Student: How can a binder cover a site where greasy side chains lie among charged ones and exposed backbone? The target is a DUF433 domain-containing protein from Chloroflexota, and the binder is a nanobody.

Target sequence: MSAPAIAGYRYITSVPEISGGRPIIRGTRTPVKTIVGYYKMGLSVEEILEGLPHLTPAQVYEALSYYHDHQAEIERDIEESRVERLIERYGLEVTADGRIVAQEDRES

Starting nanobody: QLQLVESGGGLVQAGGSLRLSCTASGFTFYMGWFRQGPGKEREFVASIDAPGWDTNYADSVKGRFTISRDNAKNTLYLQMNSLKSEDTAVYYCAASKVYYDEPMVSESDFAYWGKGTRVTVSS

Predicted complex (target, then binder):
């Protein structure tokens, strides 16, 4: 058995080495935010399970239940993921001449 | 079945940039890019999950290439910067309808393949 579940949940845990300590499905590397991502894209639980065959219905339903009770936390996890991809896509920390782009609050 | 069509390949000078696109005929849980250079085996380049948050890169392209996707258009992208002659290859779009909770970096992880688009980097 993997790390202990979060109190009140059977299938949700947090492990520092996985997803930066964000909530995951216990015994997997699958973050709750990933399941929520598919849910927000309009996939049914059946469609999610077809694409994530290592998961069970109970795990997916509990991840969605966790999300609805912890929306601010999971929405923050999702937003952080979007920001990380934007930084990567636009090279915000490295310019063509090799400069590191400073944060705006450091320029004032 | 699921169809994948690459575009955006061409001739570019070393140090230049190129953006590849791959349009899928339907939804995919995981997509990636592979490439096959002259006389070489096909190798992993980059991969991305459906939400666009889990990305993986081959060491040889990390920092120079960026994978992304637009699910509204069922389109995968590869932005290739600081191109080198070693990047010359046929680039293949690959997809899977499943995600197995491990980094998907092997050819066997992907069931669907495009026909490829040629990228030539000249000196």
């Amino acid at each position: 058995m993997s790390a202990p579940a979060i109190a009140g949940y059977r299938y949700i845990t947090s492990v520092p080495e996985i997803s930066g300590g964000r909530p995951i499905i216990r015994g997997t590397r699958t973050p709750v935010k990933t399941i929520v991502g598919y849910y927000k894209m309009g996939l049914s639980v059946e469609e999610i399970l077809e694409g994530l065959p290592h998961l069970t219905p109970a795990q997916v339903y509990e991840a969605l239940s966790y999300y609805h009770d912890h929306q601010a936390e999971i929405e923050r996890d999702i937003e952080e993921s979007r920001v990380e991809r934007l930084i990567e896509r636009y090279g915000l920390e490295v310019t063509a001449d090799g400069r590191i782009v400073a944060q705006e609050d450091r320029e004032s | 079945q699921l169809q994948l069509v690459e575009s955006g390949g061409g001739l570019v000078q070393a140090g230049g940039s190129l953006r590849l696109s791959c349009t899928a005929s339907g939804f995919t849980f995981y997509m990636g890019w592979f490439r096959q250079g002259p006389g070489k085996e096909r190798e992993f380049v980059a991969s991305i999950d459906a939400p666009g948050w889990d990305t993986n890169y081959a060491d040889s392209v990390k920092g120079r290439f960026t994978i992304s996707r637009d699910n509204a258009k069922n389109t995968l992208y590869l932005q290739m910067n600081s191109l080198k002659s070693e990047d010359t290859a046929v680039y293949y779009c690959a997809a899977s309808k499943v995600y197995y909770d491990e980094p998907m970096v092997s050819e066997s992880d992907f069931a669907y393949w495009g026909k490829g688009t040629r990228v030539t980097v000249s000196s």

Tutor: It has to suit both helices and loops, and compensate for the water it strips from polar groups. All structures and binding outcomes here are computational estimates, with no measurement behind them. Edits are always in the binder, and numbering runs sequentially along each chain, without an antibody scheme.

Student: What does D101→S, in the CDR3 loop, do?

Tutor: Computed binding drops sharply from the start. Aspartate rests against target T28, R29 and H54, hydrogen bonding to T30 and the backbone of R29 and T30. Serine cannot be placed reliably; it may lack the reach and charge for this loop.

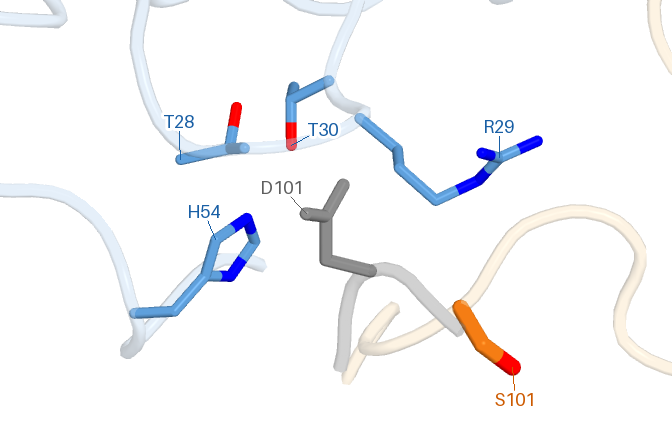
D101→S beside target T28, R29, T30 and H54, with the old side chain gray, the new one orange and target residues blue. Only one of the repeated predictions is pictured each time, with dashes for its possible hydrogen bonds; a bond that most other predictions lack is treated as absent in the text.

Student: And D101→E?

Tutor: This design is less likely to bind, by the model, and its placement is uncertain. Glutamate keeps the charge but is longer, suggesting that aspartate's hydrogen bonds depend on geometry. D101 stays.

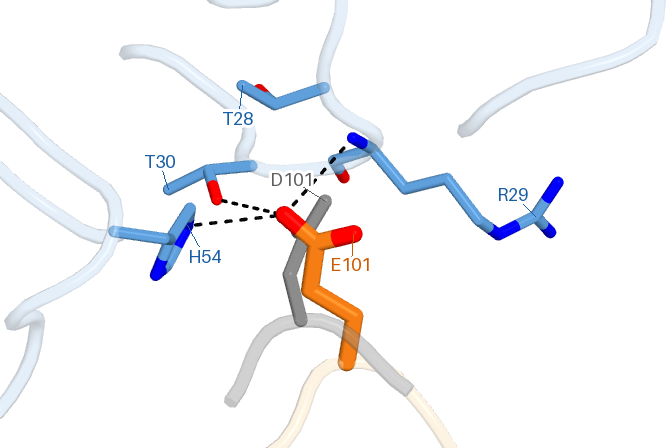
D101→E beside target T28, R29, T30 and H54.

Student: What about W53→N, in CDR2?

Tutor: Computed binding goes down. Tryptophan lies against the target's helices at K33, G37, I78 and S81. Asparagine offers a hydrogen bond to the K33 backbone, apparently too little to replace that packing.

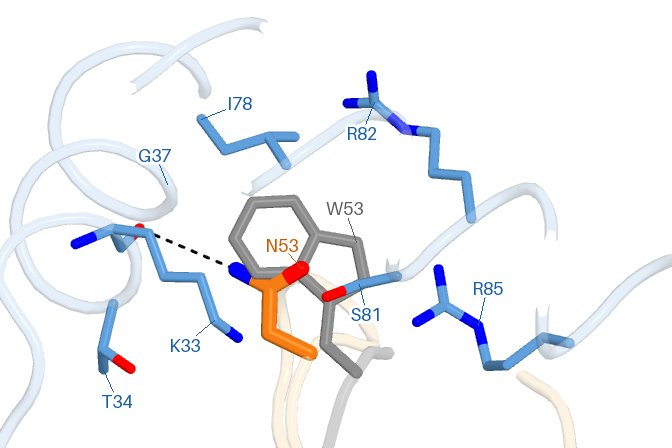
W53→N near target K33, G37, I78 and S81.

Student: How does W53→H fare?

Tutor: It also lowers computed binding. Of tryptophan's partners, histidine keeps only target I78. Its smaller, more polar ring probably covers the patch poorly.

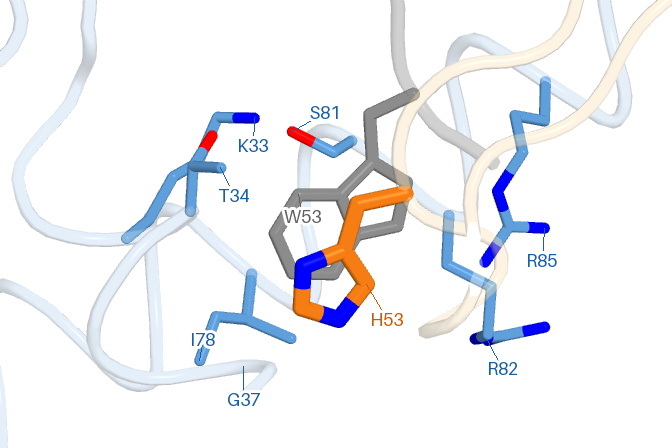
W53→H near target K33, G37, I78 and S81.

Student: And W53→F?

Tutor: Computed binding goes up, making this the running best. Phenylalanine keeps tryptophan's packing partners and adds target T34, though the backbone hydrogen bond to target R85 goes. Binder T55 now leans on R85. A compact, nonpolar ring may fit these helices better.

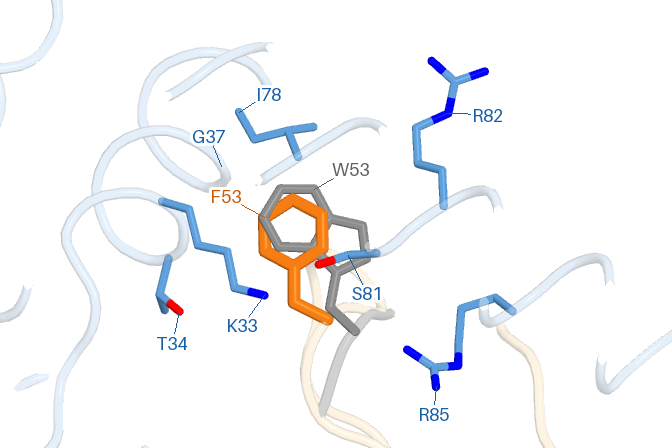
W53→F near target K33, T34, G37, I78 and S81.

Student: What happens next door with G52→H?

Tutor: The design is far less likely to bind, by the model. Glycine only grazes target R85, and histidine yields no dependable arrangement. Perhaps the loop needs glycine's flexibility or has no room for a ring.

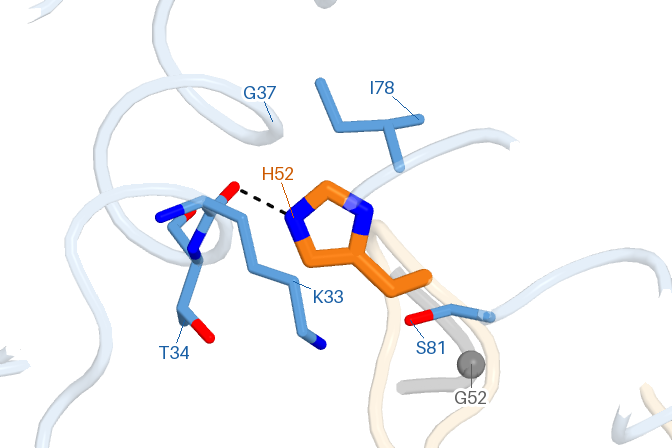
G52→H near target K33, T34, G37, I78 and S81.

Student: What about F27→M, in CDR1?

Tutor: Computed binding holds steady, so F27 stays. Methionine keeps contact with target Y38 and M41 but loses L43. A flexible hydrophobic chain seems an adequate substitute for the ring.

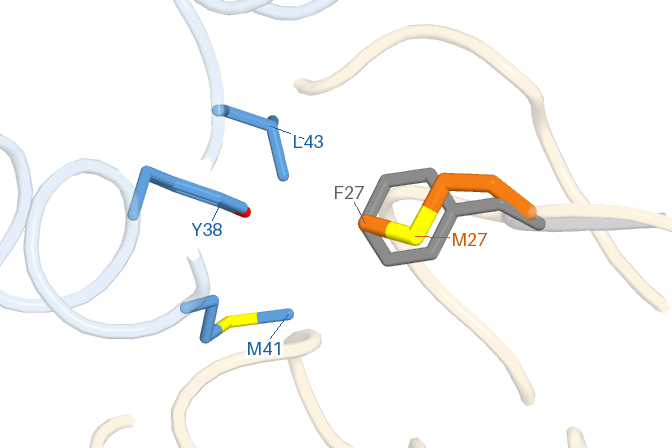
F27→M beside target Y38, M41 and L43.

Student: Back in CDR2, what does F53→T do?

Tutor: It brings computed binding down. Threonine hydrogen bonds to target T34 but gives up the ring's broad contact with the helices, which again appears to matter more.

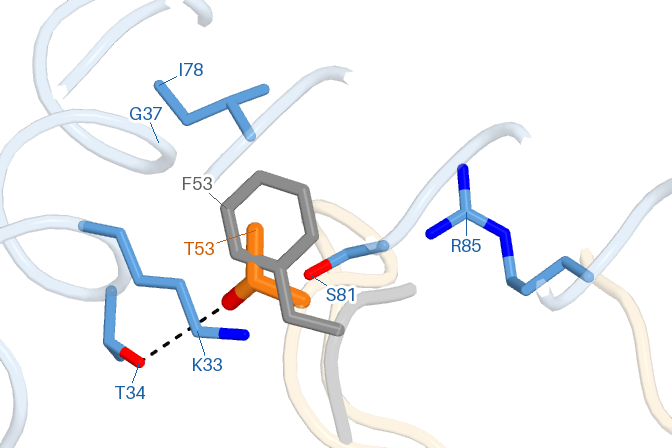
F53→T near target K33, T34, G37 and I78.

Student: And K97→R, in CDR3?

Tutor: The model finds binding about as likely, and K97 remains. Either positive side chain merely brushes target E50 and G51, so the interface changes little.

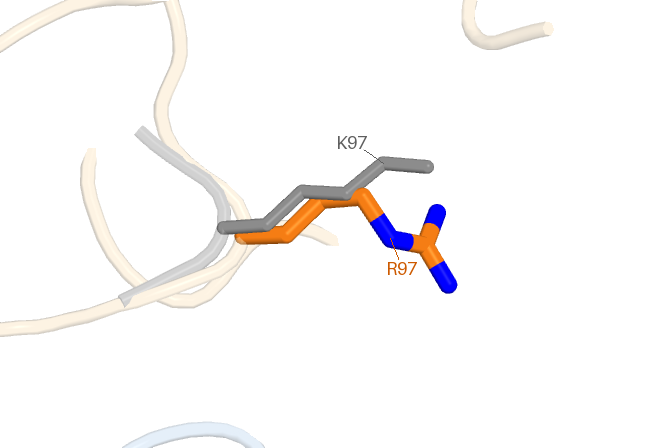
K97→R, with no target residue close enough to be drawn.

Student: How about F53→Q?

Tutor: Binding becomes less likely, by the model. Glutamine hydrogen bonds to the backbone of target K33, and its own backbone bonds to target R85. These links do not seem to repay the lost ring packing, so F53 stays.

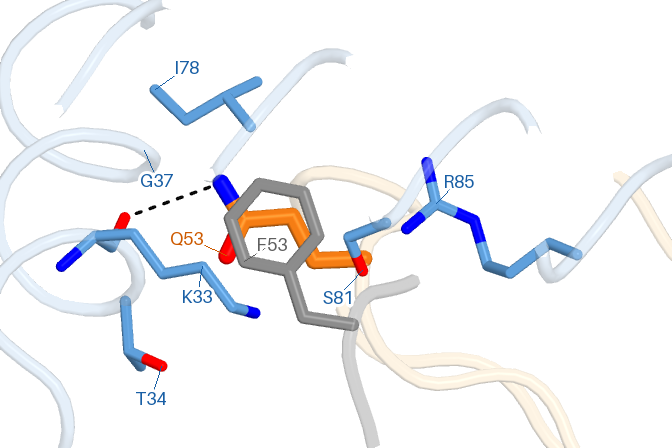
F53→Q near target K33, T34, I78 and R85.

Student: What comes of E102→R, in CDR3?

Tutor: Computed binding rises, and the edit joins F53 in the running best. Neither residue touches the target steadily, so direct contacts don't explain it. Elsewhere, binder F29 gains target L52 and binder P51 gains target M41, while binder R19 nears the like-charged target R89. The charge reversal may act indirectly.

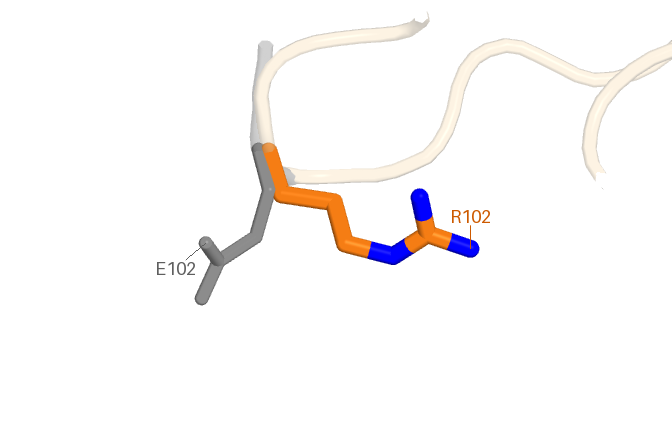
E102→R, with no target residue near enough to show.

Student: What does F29→N do in CDR1?

Tutor: It leaves computed binding about level, and F29 is kept. The ring spans target Y38, L43, I48, G51 and L52. Asparagine packs only against Y38, but hydrogen bonds to it and to the G51 backbone. Binder F27 loses some packing too; new polar links may offset these losses.

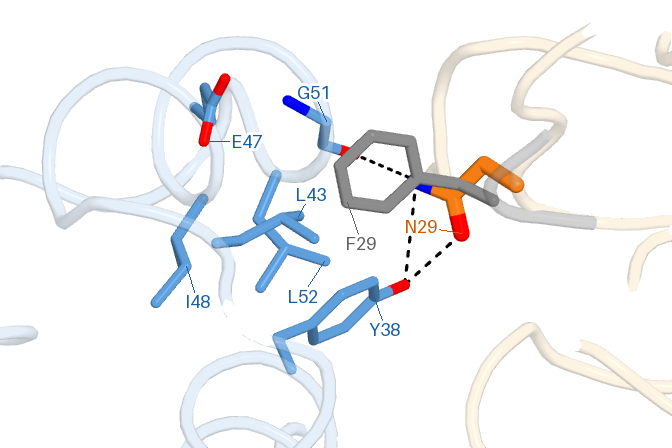
F29→N among target Y38, L43, I48, G51 and L52.

Student: And P51→F, in CDR2?

Tutor: Computed binding falls. Both residues meet target G37, Y38 and M41, but binder F27 loses target L43, and binder F29 loses target L52 and its backbone bond to Y38. The bulkier ring may disturb neighboring CDR1.

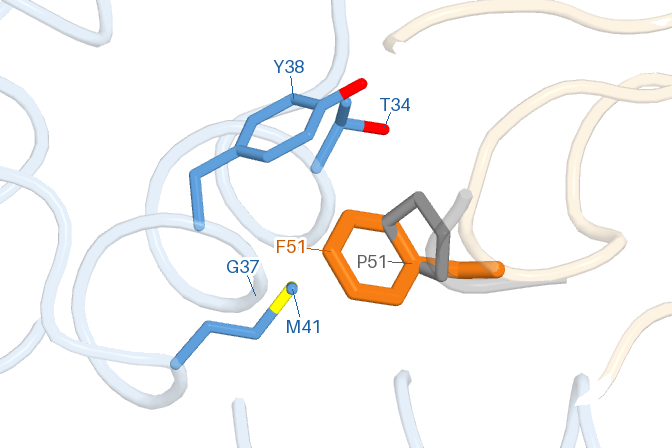
P51→F beside target G37, Y38 and M41.

Student: What about Y99→Q, in CDR3?

Tutor: This design is more likely to bind, by the model, and becomes the running best. Glutamine preserves tyrosine's backbone-to-backbone hydrogen bond with target G51 and its contact with target L52. It adds a hydrogen bond to target Y38, plausibly the source of the gain.

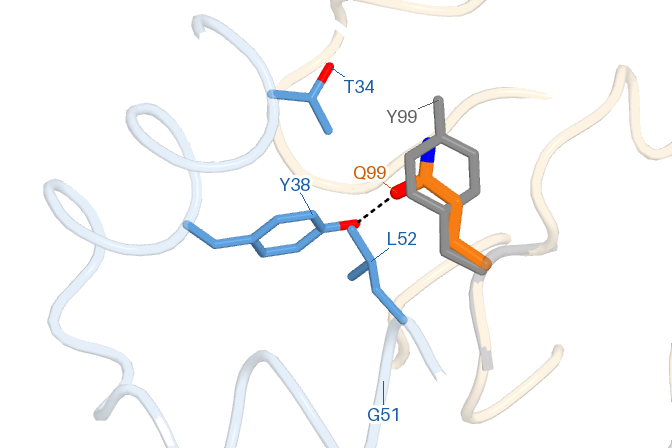
Y99→Q beside target Y38, G51 and L52.

Student: How does F29→R compare?

Tutor: Computed binding is essentially unchanged, so F29 remains. Arginine keeps target Y38 and G51, trading contact with L43 and L52 for a hydrogen bond to the target's E47 backbone. Its long carbon stem may partly stand in for the ring.

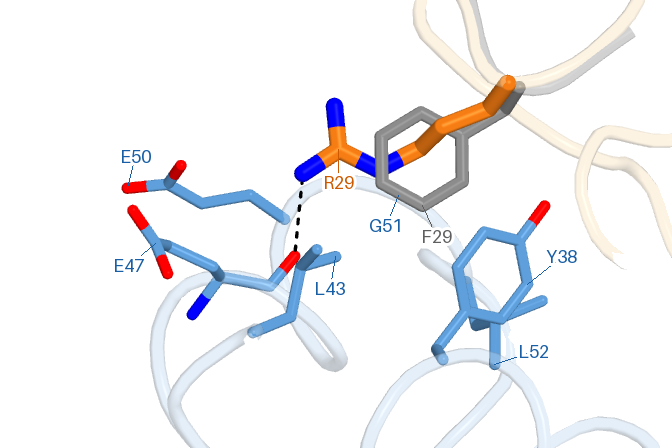
F29→R among target Y38, L43, E47, G51 and L52.

Student: And V98→K, in CDR3?

Tutor: By the model, binding is about equally likely, and V98 stays. Lysine lies against target G51 and P53, as valine does, and adds a hydrogen bond to the target's E50 backbone. Competition from water may make that bond worth little.

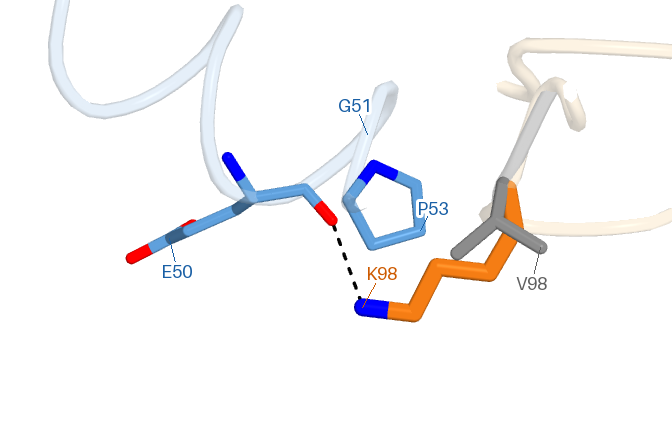
V98→K beside target E50, G51 and P53.

Student: What does K97→R do with R102 and Q99 present?

Tutor: Again computed binding hardly moves, and the edit is left out. Both side chains still only skim target E50 and G51.

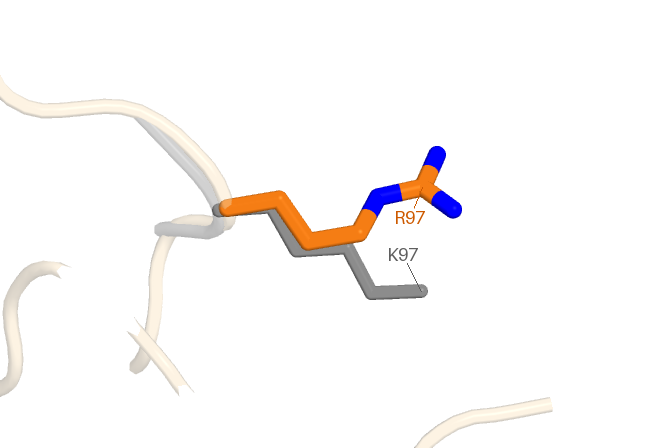
K97→R, with no target residue within drawing range.

Student: And V98→L?

Tutor: Computed binding stays about the same, so valine is retained. Leucine touches the same target G51 and P53, and its extra bulk finds no new partner.

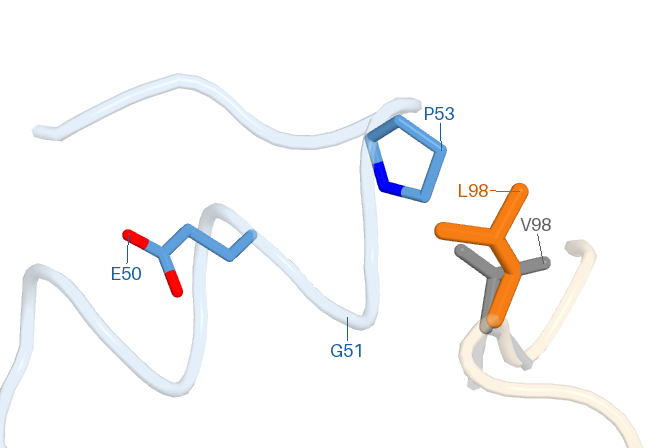
V98→L beside target E50, G51 and P53.

Student: Which design ranks best overall?

Tutor: The one carrying W53→F + Y99→Q + E102→R. Its computed binding is far above the start's, and its interface is predicted with confidence.

Its sequence: QLQLVESGGGLVQAGGSLRLSCTASGFTFYMGWFRQGPGKEREFVASIDAPGFDTNYADSVKGRFTISRDNAKNTLYLQMNSLKSEDTAVYYCAASKVQYDRPMVSESDFAYWGKGTRVTVSS

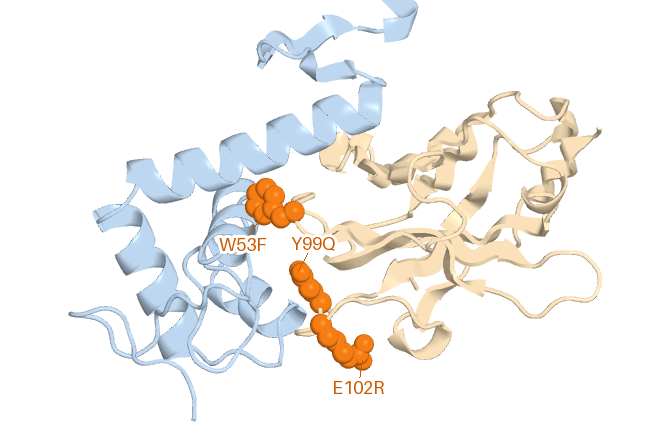
The final complex, with the target pale blue, the binder pale orange and the side chains changed by W53→F + Y99→Q + E102→R as orange spheres.

Student: So what does this target want from a binder?

Tutor: The predictions favor a hydrophobic ring at binder position 53, phenylalanine above tryptophan, against target K33, T34, I78 and S81. They favor aspartate at 101 for hydrogen bonding to the target loop at R29 and T30, and glutamine at 99 to link target Y38 and G51. Arginine is preferred to glutamate at 102, for reasons that remain unclear.

Binder F27 and F29 cover the hydrophobic patch around target Y38 and L43, and binder V98 rests on target G51 and P53, though these positions tolerate the substitutes tried. In the binder, the predictions argue against smaller polar residues at 53, serine or glutamate at 101, and bulky rings in place of P51 or G52.